The binder covered a mostly helical surface of an XRE family transcriptional regulator from Bacillota, where alanine and leucine side chains lay among lysines and arginines, with a few loop residues alongside.

Target sequence: MSSVINQDISIGSNLKALRLRNKLSQEAVAARLQVMGFIMSREIISQIELGRHNIRVSVLLALKELYHATFDEIFADLSFRINESDIE

Starting binder, a nanobody (VHH): QVQLVESGGGLVQPGGSLRLSCAASGFTFSSYIMIWVRQAPGKGPEWIAYIHNSVQHIRDDSTKGRFTISRDNAKNTLYLQMTSLKPEDTALYYCARLDEWTDDIAYRGPGTQVTVSS

Co-folded model of the target and the binder:
């Protein structure tokens, strides 16, 4: 078990938009996270942005700081709904 | 099939304003990063602005105080409001959908010509 954000609802496209706002390549983001002490690669960043990889909470906070982002921007325009059929 | 169609270009005097529109169809519009790109004759493409959800960016210094990007997901339409137009804004303006896998453009429209001249 690990302390990760499971992307059962993807935030990856929001993170990509924030990376692009900061004019950073995926490789540049991976390199900056490596300097901060994370085990990270461009491929992991790519998979996070596609919503196909879990995100450690520490990594999310580092990305927030690196992108100068708010939590509202990171979680923008997501819908959390439970279908009535799924409840029954 | 993905389709992007721009409109709203034309000839305008310096200091004028234009609002460009991009009608999108054939995909879930709200799910993608959308961008405006311009290309002047003999020059490479220049990314002007992009928008995804609440995140947006407008190119600094030459356009930020004069251009505004917005989208209306109910109408599948992307907008670029341009004010205080200058001769150097003369270009073909097109909208594009960014690729999910890369930072490259996946689809673009044919563009709409903006000409700023007295």
């Amino acid at each position: 078990m690990s302390s990760v954000i499971n992307q059962d609802i993807s935030i990856g496209s929001n993170l990509k938009a924030l990376r692009l706002r900061n004019k950073l390549s995926q490789e540049a983001v991976a390199a900056r996270l490596q300097v901060m002490g994370f085990i990270m690669s461009r491929e992991i960043i790519s998979q996070i942005e596609l919503g196909r990889h879990n995100i450690r909470v520490s990594v999310l906070l580092a990305l927030k700081e690196l992108y100068h982002a708010t939590f509202d921007e990171i979680f923008a325009d997501l819908s959390f709904r439970i279908n009535e059929s799924d409840i029954e | 099939q993905v389709q992007l169609v721009e409109s709203g270009g034309g000839l305008v005097q310096p200091g004028g304003s234009l609002r460009l529109s991009c009608a999108a169809s054939g995909f879930t519009f709200s799910s993608y990063i959308m961008i405006w790109v311009r290309q002047a004759p003999g020059k490479g493409p220049e990314w002007i602005a992009y928008i995804h959800n609440s995140v947006q960016h407008i190119r600094d210094d030459s356009t930020k105080g004069r251009f505004t990007i917005s989208r209306d997901n109910a109408k599948n339409t992307l907008y670029l409001q341009m004010t205080s137009l200058k001769p150097e804004d003369t270009a073909l303006y097109y909208c594009a959908r960014l690729d999910e896998w890369t930072d490259d453009i996946a689809y673009r429209g044919p563009g709409t010509q903006v000409t700023v001249s007295s």

Every structure here, and every gain, loss or tie, was estimated by computation rather than measured. Residues were numbered sequentially along each chain, not by an antibody scheme. Each trial made one or two swaps in the baseline, the best binder up to that point, which stayed in place unless a variant outperformed it.

Trial 1 swapped isoleucine 33 to methionine in CDR1 and valine 55 to aspartate in CDR2. Ile33 had rested against target Lys16 and Ala17, and Val55 against target Ala17 and Leu18. The pair underperformed in silico and gave no reliable pose. Either a more flexible side chain or a charge on a nonpolar patch could have been responsible.

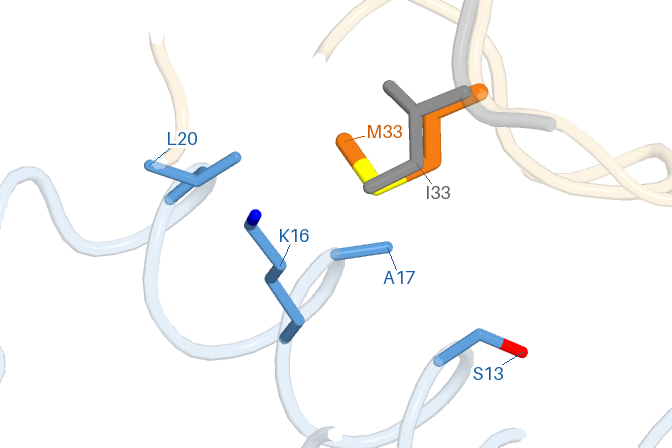
Isoleucine 33 to methionine, overlaid on the baseline pose, with the old side chain gray, the new one orange, and target Ser13, Lys16, Ala17 and Leu20 blue. Only one of the repeated predictions is pictured each time, with dashes for its possible hydrogen bonds; the text counts only contacts that most of the models share.

Trial 2 changed asparagine 53 to serine in CDR2. Asn53 had hydrogen-bonded to target Asn14 and touched target Asp77. The swap was predicted to be harmful, and the binder could not be placed with confidence. Serine may have been too short to keep the hydrogen bond.

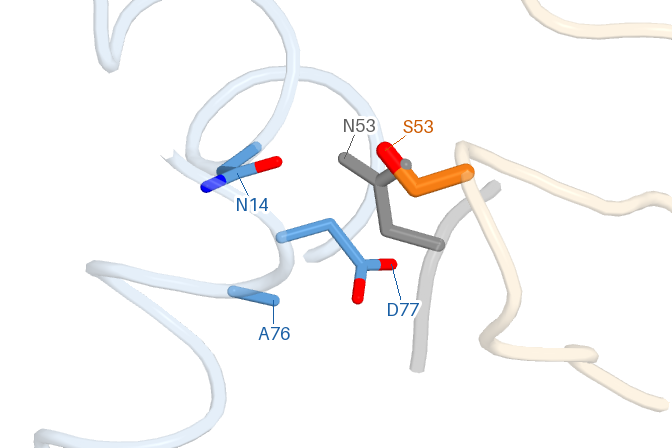
Asparagine 53 to serine, with target Asn14, Ala76 and Asp77.

Trial 3 swapped isoleucine 33 to aspartate, replacing the side chain that lay on target Lys16 and Ala17. This variant underperformed in silico, with no dependable pose. Despite the nearby lysine, the site probably needed nonpolar packing more than an opposite charge.

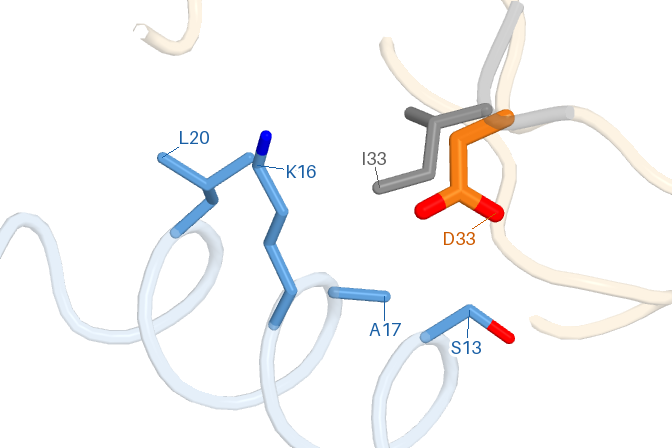
Isoleucine 33 to aspartate, overlaid near target Ser13, Lys16, Ala17 and Leu20.

Trial 4 combined glutamine 56 to arginine in CDR2 with aspartate 103 to proline in CDR3. Gln56 had grazed target Arg21, while Asp103 had formed salt bridges with target Lys16 and Arg19. Together the swaps were predicted to be harmful, and the pose was uncertain. Removing an acid and adding a base plausibly suited this basic surface poorly, though neither effect was isolated.

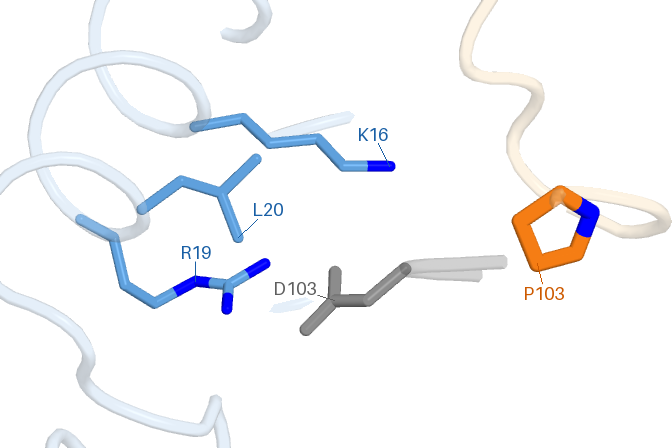
Aspartate 103 to proline, overlaid near target Lys16, Arg19 and Leu20.

Trial 5 changed tyrosine 50 to arginine in CDR2. Tyr50 had lain against target Leu20 and Arg21 and hydrogen-bonded to their backbone and that of Ala17. In silico, the variant underperformed. No trustworthy pose emerged, perhaps because a flexible cation could not replace a flat ring beside the target's own arginine.

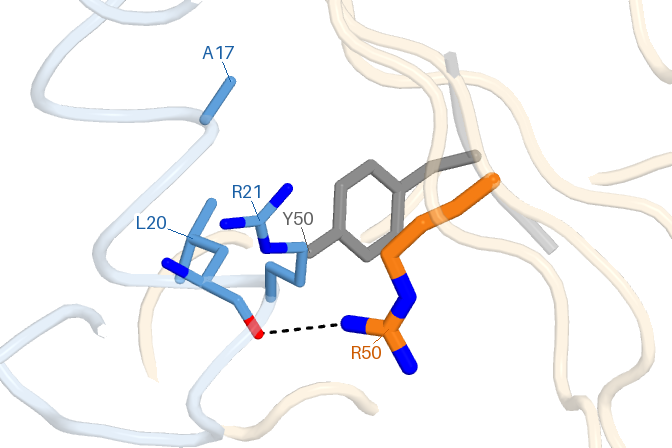
Tyrosine 50 to arginine, with target Ala17, Leu20 and Arg21.

Trial 6 swapped tyrosine 50 to glutamine, at the same contact with target Ala17, Leu20 and Arg21. It was predicted to be harmful and left the binder's placement unresolved. Since glutamine can also form hydrogen bonds, the missing ring seemed the likelier cause.

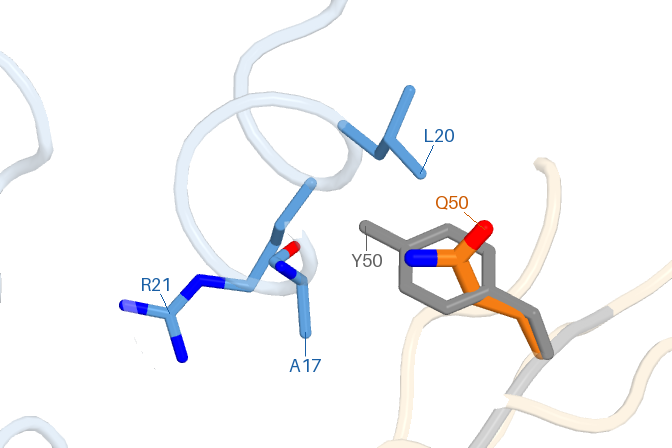
Tyrosine 50 to glutamine, overlaid near target Ala17, Leu20 and Arg21.

Trial 7 changed glutamine 56 to tryptophan, where Gln56 had only brushed target Arg21. The swap was predicted to be harmless but no real gain, and was not kept. Trp56 made equally slight contact, suggesting a peripheral position with room for bulk.

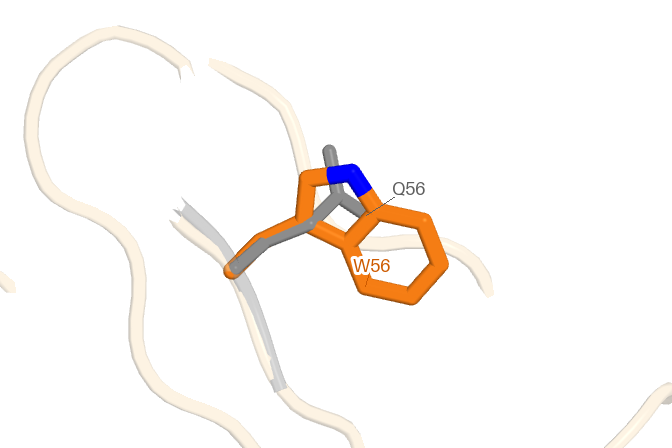
Glutamine 56 to tryptophan, with no target residue near enough to draw.

Trial 8 swapped aspartate 103 to tryptophan, replacing the salt-bridge partner of target Lys16 and Arg19. The variant underperformed in silico and lacked a credible pose. A large neutral ring presumably could not make up for the charge pairing.

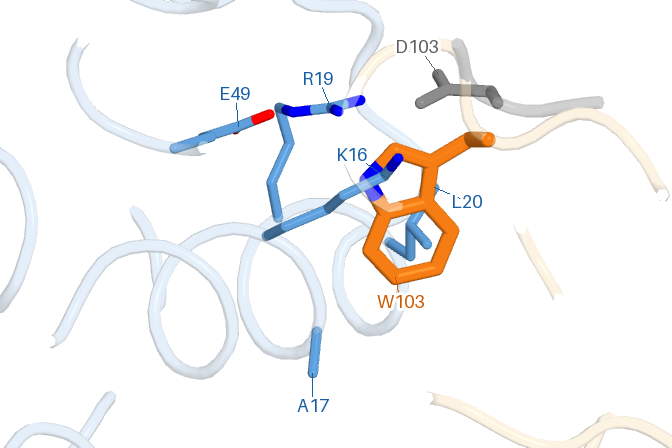
Aspartate 103 to tryptophan, overlaid near target Lys16, Ala17, Arg19, Leu20 and Glu49.

Trial 9 changed aspartate 99 to serine in CDR3. Asp99 had used its backbone to hydrogen-bond to target Lys16. This swap was predicted to be helpful and entered the baseline. Ser99 kept the same backbone bond, so its contacts did not explain the gain.

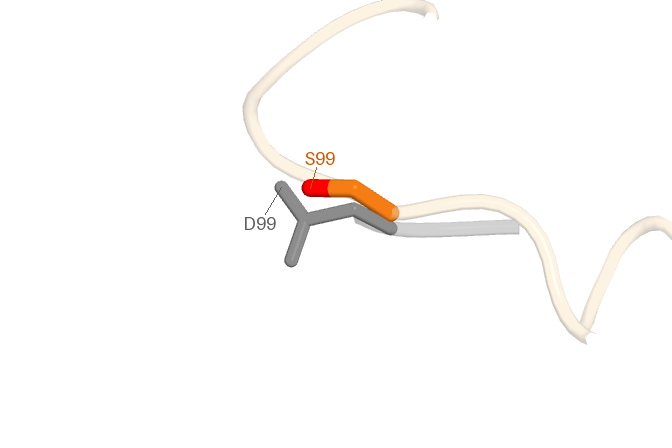
Aspartate 99 to serine, with no target residue near enough to draw.

Trial 10 swapped aspartate 103 to glycine. In the new baseline, Asp103 had formed a salt bridge with target Arg19 and leaned on target Leu20. The variant underperformed by a wide margin in silico, with no reliable pose. Glycine removed the charge and the packing surface, and may also have loosened CDR3.

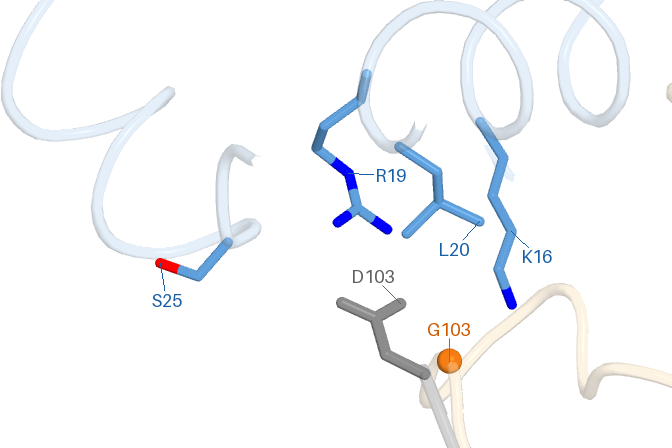
Aspartate 103 to glycine, overlaid near target Lys16, Arg19, Leu20 and Ser25.

Trial 11 changed isoleucine 33 to leucine, at the contact with target Lys16 and Ala17. The prediction was that this was harmful. Leu33 touched target Ala17 and Leu20 instead, and binder Trp101 gained backbone hydrogen bonds to target Gln26 and Ser46. Those bonds apparently did not offset the altered packing, suggesting that shape mattered here as well as hydrophobicity.

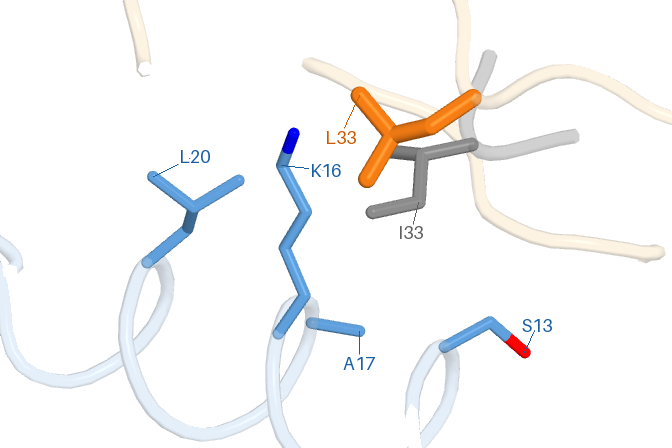
Isoleucine 33 to leucine, with target Ser13, Lys16, Ala17 and Leu20.

Trial 12 paired isoleucine 33 to valine with aspartate 103 to serine. Ile33 had contacted target Lys16 and Ala17, and Asp103 target Arg19 and Leu20. The pair underperformed heavily in silico and could not be confidently positioned. Loss of the salt bridge fitted earlier results, but the smaller valine may have contributed.

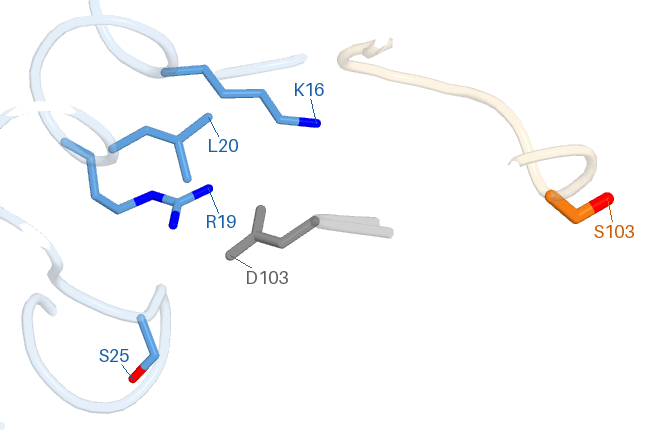
Aspartate 103 to serine, overlaid near target Lys16, Arg19, Leu20 and Ser25.

Trial 13 applied asparagine 53 to serine to the Ser99 baseline, where Asn53 had hydrogen-bonded to target Asn14 and touched target Ala76 and Asp77. It was again predicted to be harmful. Ser53 kept only the Asp77 contact, while binder Ser54 gained hydrogen bonds to that residue. Binder Val55 left target Ala17 and Leu18, and binder Tyr50 traded its bond to the target's Leu20 backbone for contact with Ala17. Asn53 thus seemed to help position the whole loop.

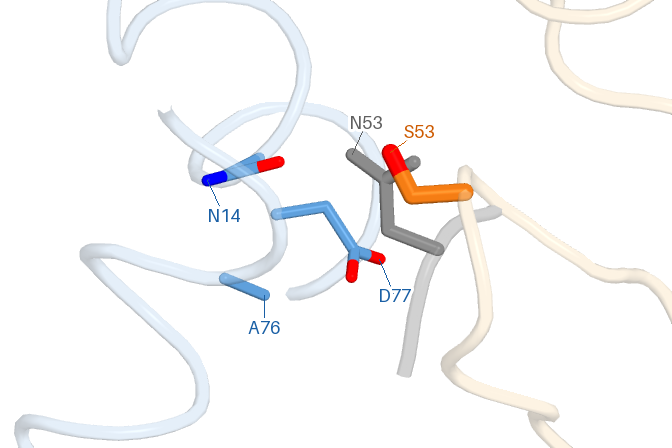
Asparagine 53 to serine, beside target Asn14, Ala76 and Asp77.

Trial 14 swapped isoleucine 33 to glutamine and serine 99 to phenylalanine. Ile33 had sat against target Lys16 and Ala17, and the Ser99 backbone had bonded to that same lysine. The combination was predicted to be very harmful, leaving the pose in doubt. Polarity at 33, bulk at 99, or both could have been the cause.

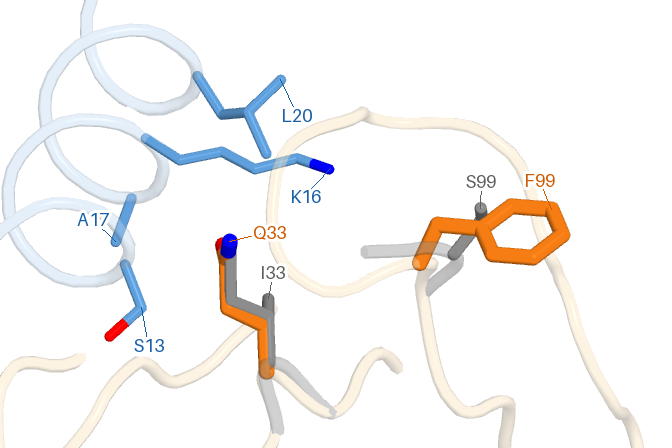
Isoleucine 33 to glutamine and serine 99 to phenylalanine, overlaid near target Ser13, Lys16, Ala17 and Leu20.

Trial 15 changed histidine 57 to aspartate in CDR2, where His57 had rested on target Arg21. The variant outperformed the baseline in silico and replaced it. Asp57 still touched Arg21, while binder Tyr50 lost its hydrogen bond to the target's Leu20 backbone. A negative charge probably suited the basic surroundings, although no salt bridge appeared there.

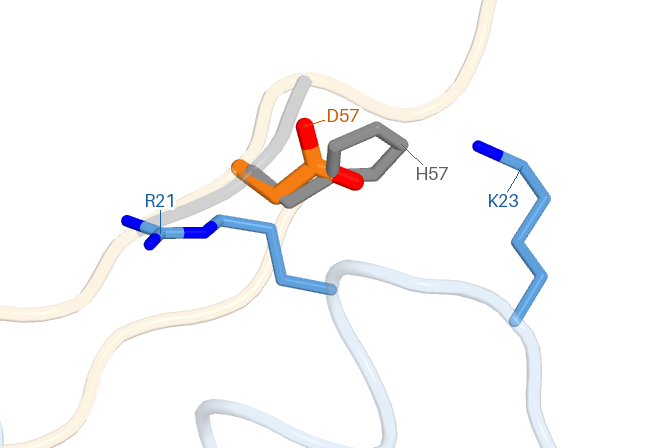
Histidine 57 to aspartate, with target Arg21 and Lys23.

Trial 16 swapped leucine 98 to glutamate in CDR3. Leu98 had made only glancing contact with target Lys16 and Leu20. The swap was predicted to be harmful, even though Glu98 formed a salt bridge with Lys16. The contacts did not explain this; the leucine may have supported the loop's shape.

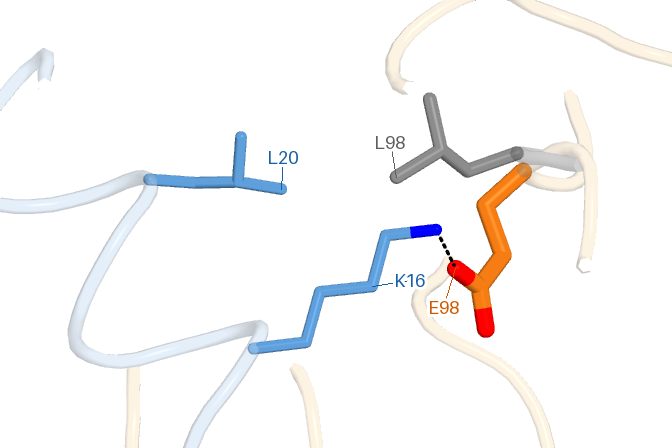
Leucine 98 to glutamate, with target Lys16 and Leu20.

Trial 17 changed leucine 98 to tryptophan, at the same faint contact with target Lys16 and Leu20. In silico it greatly underperformed, and no dependable pose was found. The large ring may have crowded a space that leucine fitted.

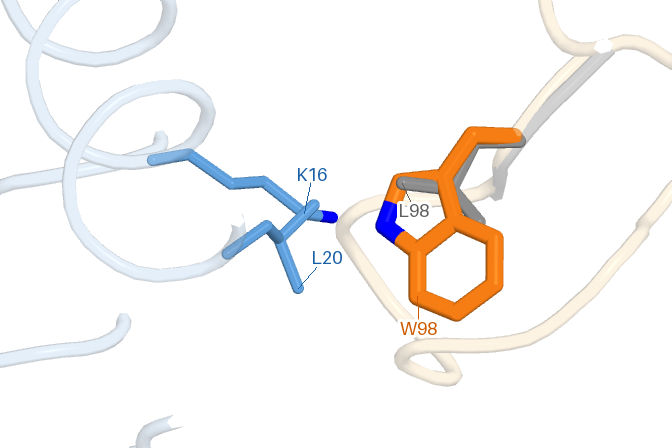
Leucine 98 to tryptophan, overlaid near target Lys16 and Leu20.

Trial 18 combined tyrosine 50 to phenylalanine with serine 99 to glutamate. Tyr50 had covered target Ala17, Leu20 and Arg21 and hydrogen-bonded to the backbone of Ala17 and Arg21, while the Ser99 backbone had bonded to target Lys16. The pair was predicted to be helpful and was kept. Phe50 preserved the packing without the hydroxyl's bonds, Glu99 retained the backbone bond, and binder Glu100 regained its own to Lys16. The ring seemed sufficient, and added negative charge may have helped, but neither swap could be credited alone.

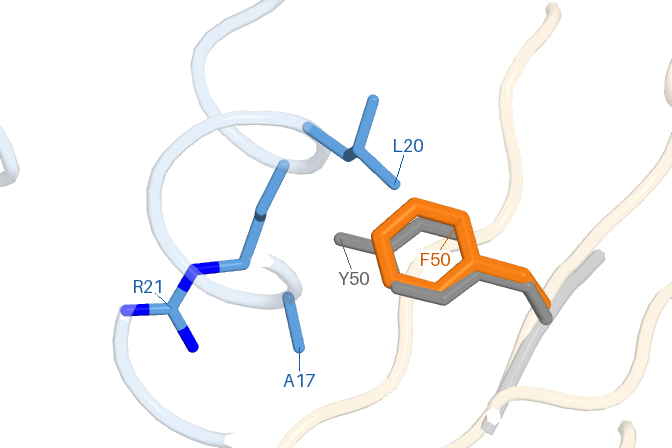
Tyrosine 50 to phenylalanine, with target Ala17, Leu20 and Arg21.

That variant was the best overall, differing from the start by Phe50, Asp57 and Glu99. It far outperformed the starting binder in silico, and its interface was predicted with moderate confidence.

Final sequence: QVQLVESGGGLVQPGGSLRLSCAASGFTFSSYIMIWVRQAPGKGPEWIAFIHNSVQDIRDDSTKGRFTISRDNAKNTLYLQMTSLKPEDTALYYCARLEEWTDDIAYRGPGTQVTVSS

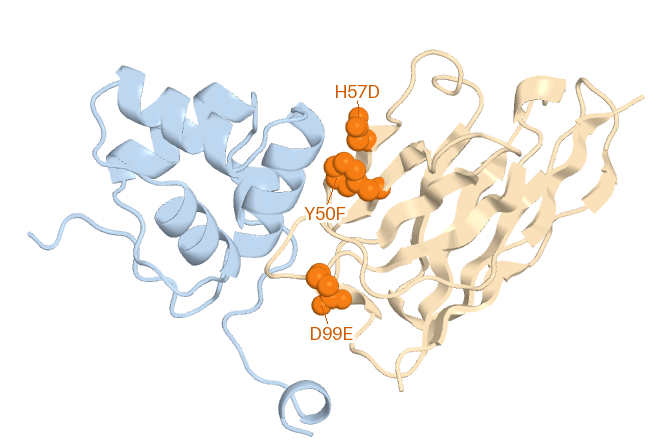
The whole final complex, with the target pale blue, the binder pale orange, and side chains that differ from the start as orange spheres.

The predictions favored nonpolar packing on the target helix, flanked by acidic residues. On the binder, that meant isoleucine at 33 against target Lys16 and Ala17, and an aromatic ring at 50, with no hydroxyl required, over target Ala17, Leu20 and Arg21. Aspartate was favored at 103 for salt bridges with target Lys16 and Arg19, and at 57 beside target Arg21, while asparagine at 53 reached target Asn14. Binder positions 99, 100 and 102 held target Lys16 through their backbones, and both serine and glutamate at 99 appeared in improved designs. Binder His52, Val55, Arg59 and Trp101 completed the interface but were never varied alone.

The predictions argued against removing the binder's acid at 103 or ring at 50, shortening Asn53, reshaping or charging Ile33, and replacing Leu98 with an acid or a large ring. Extra hydrogen bonds or a new salt bridge did not by themselves signal a better predicted design.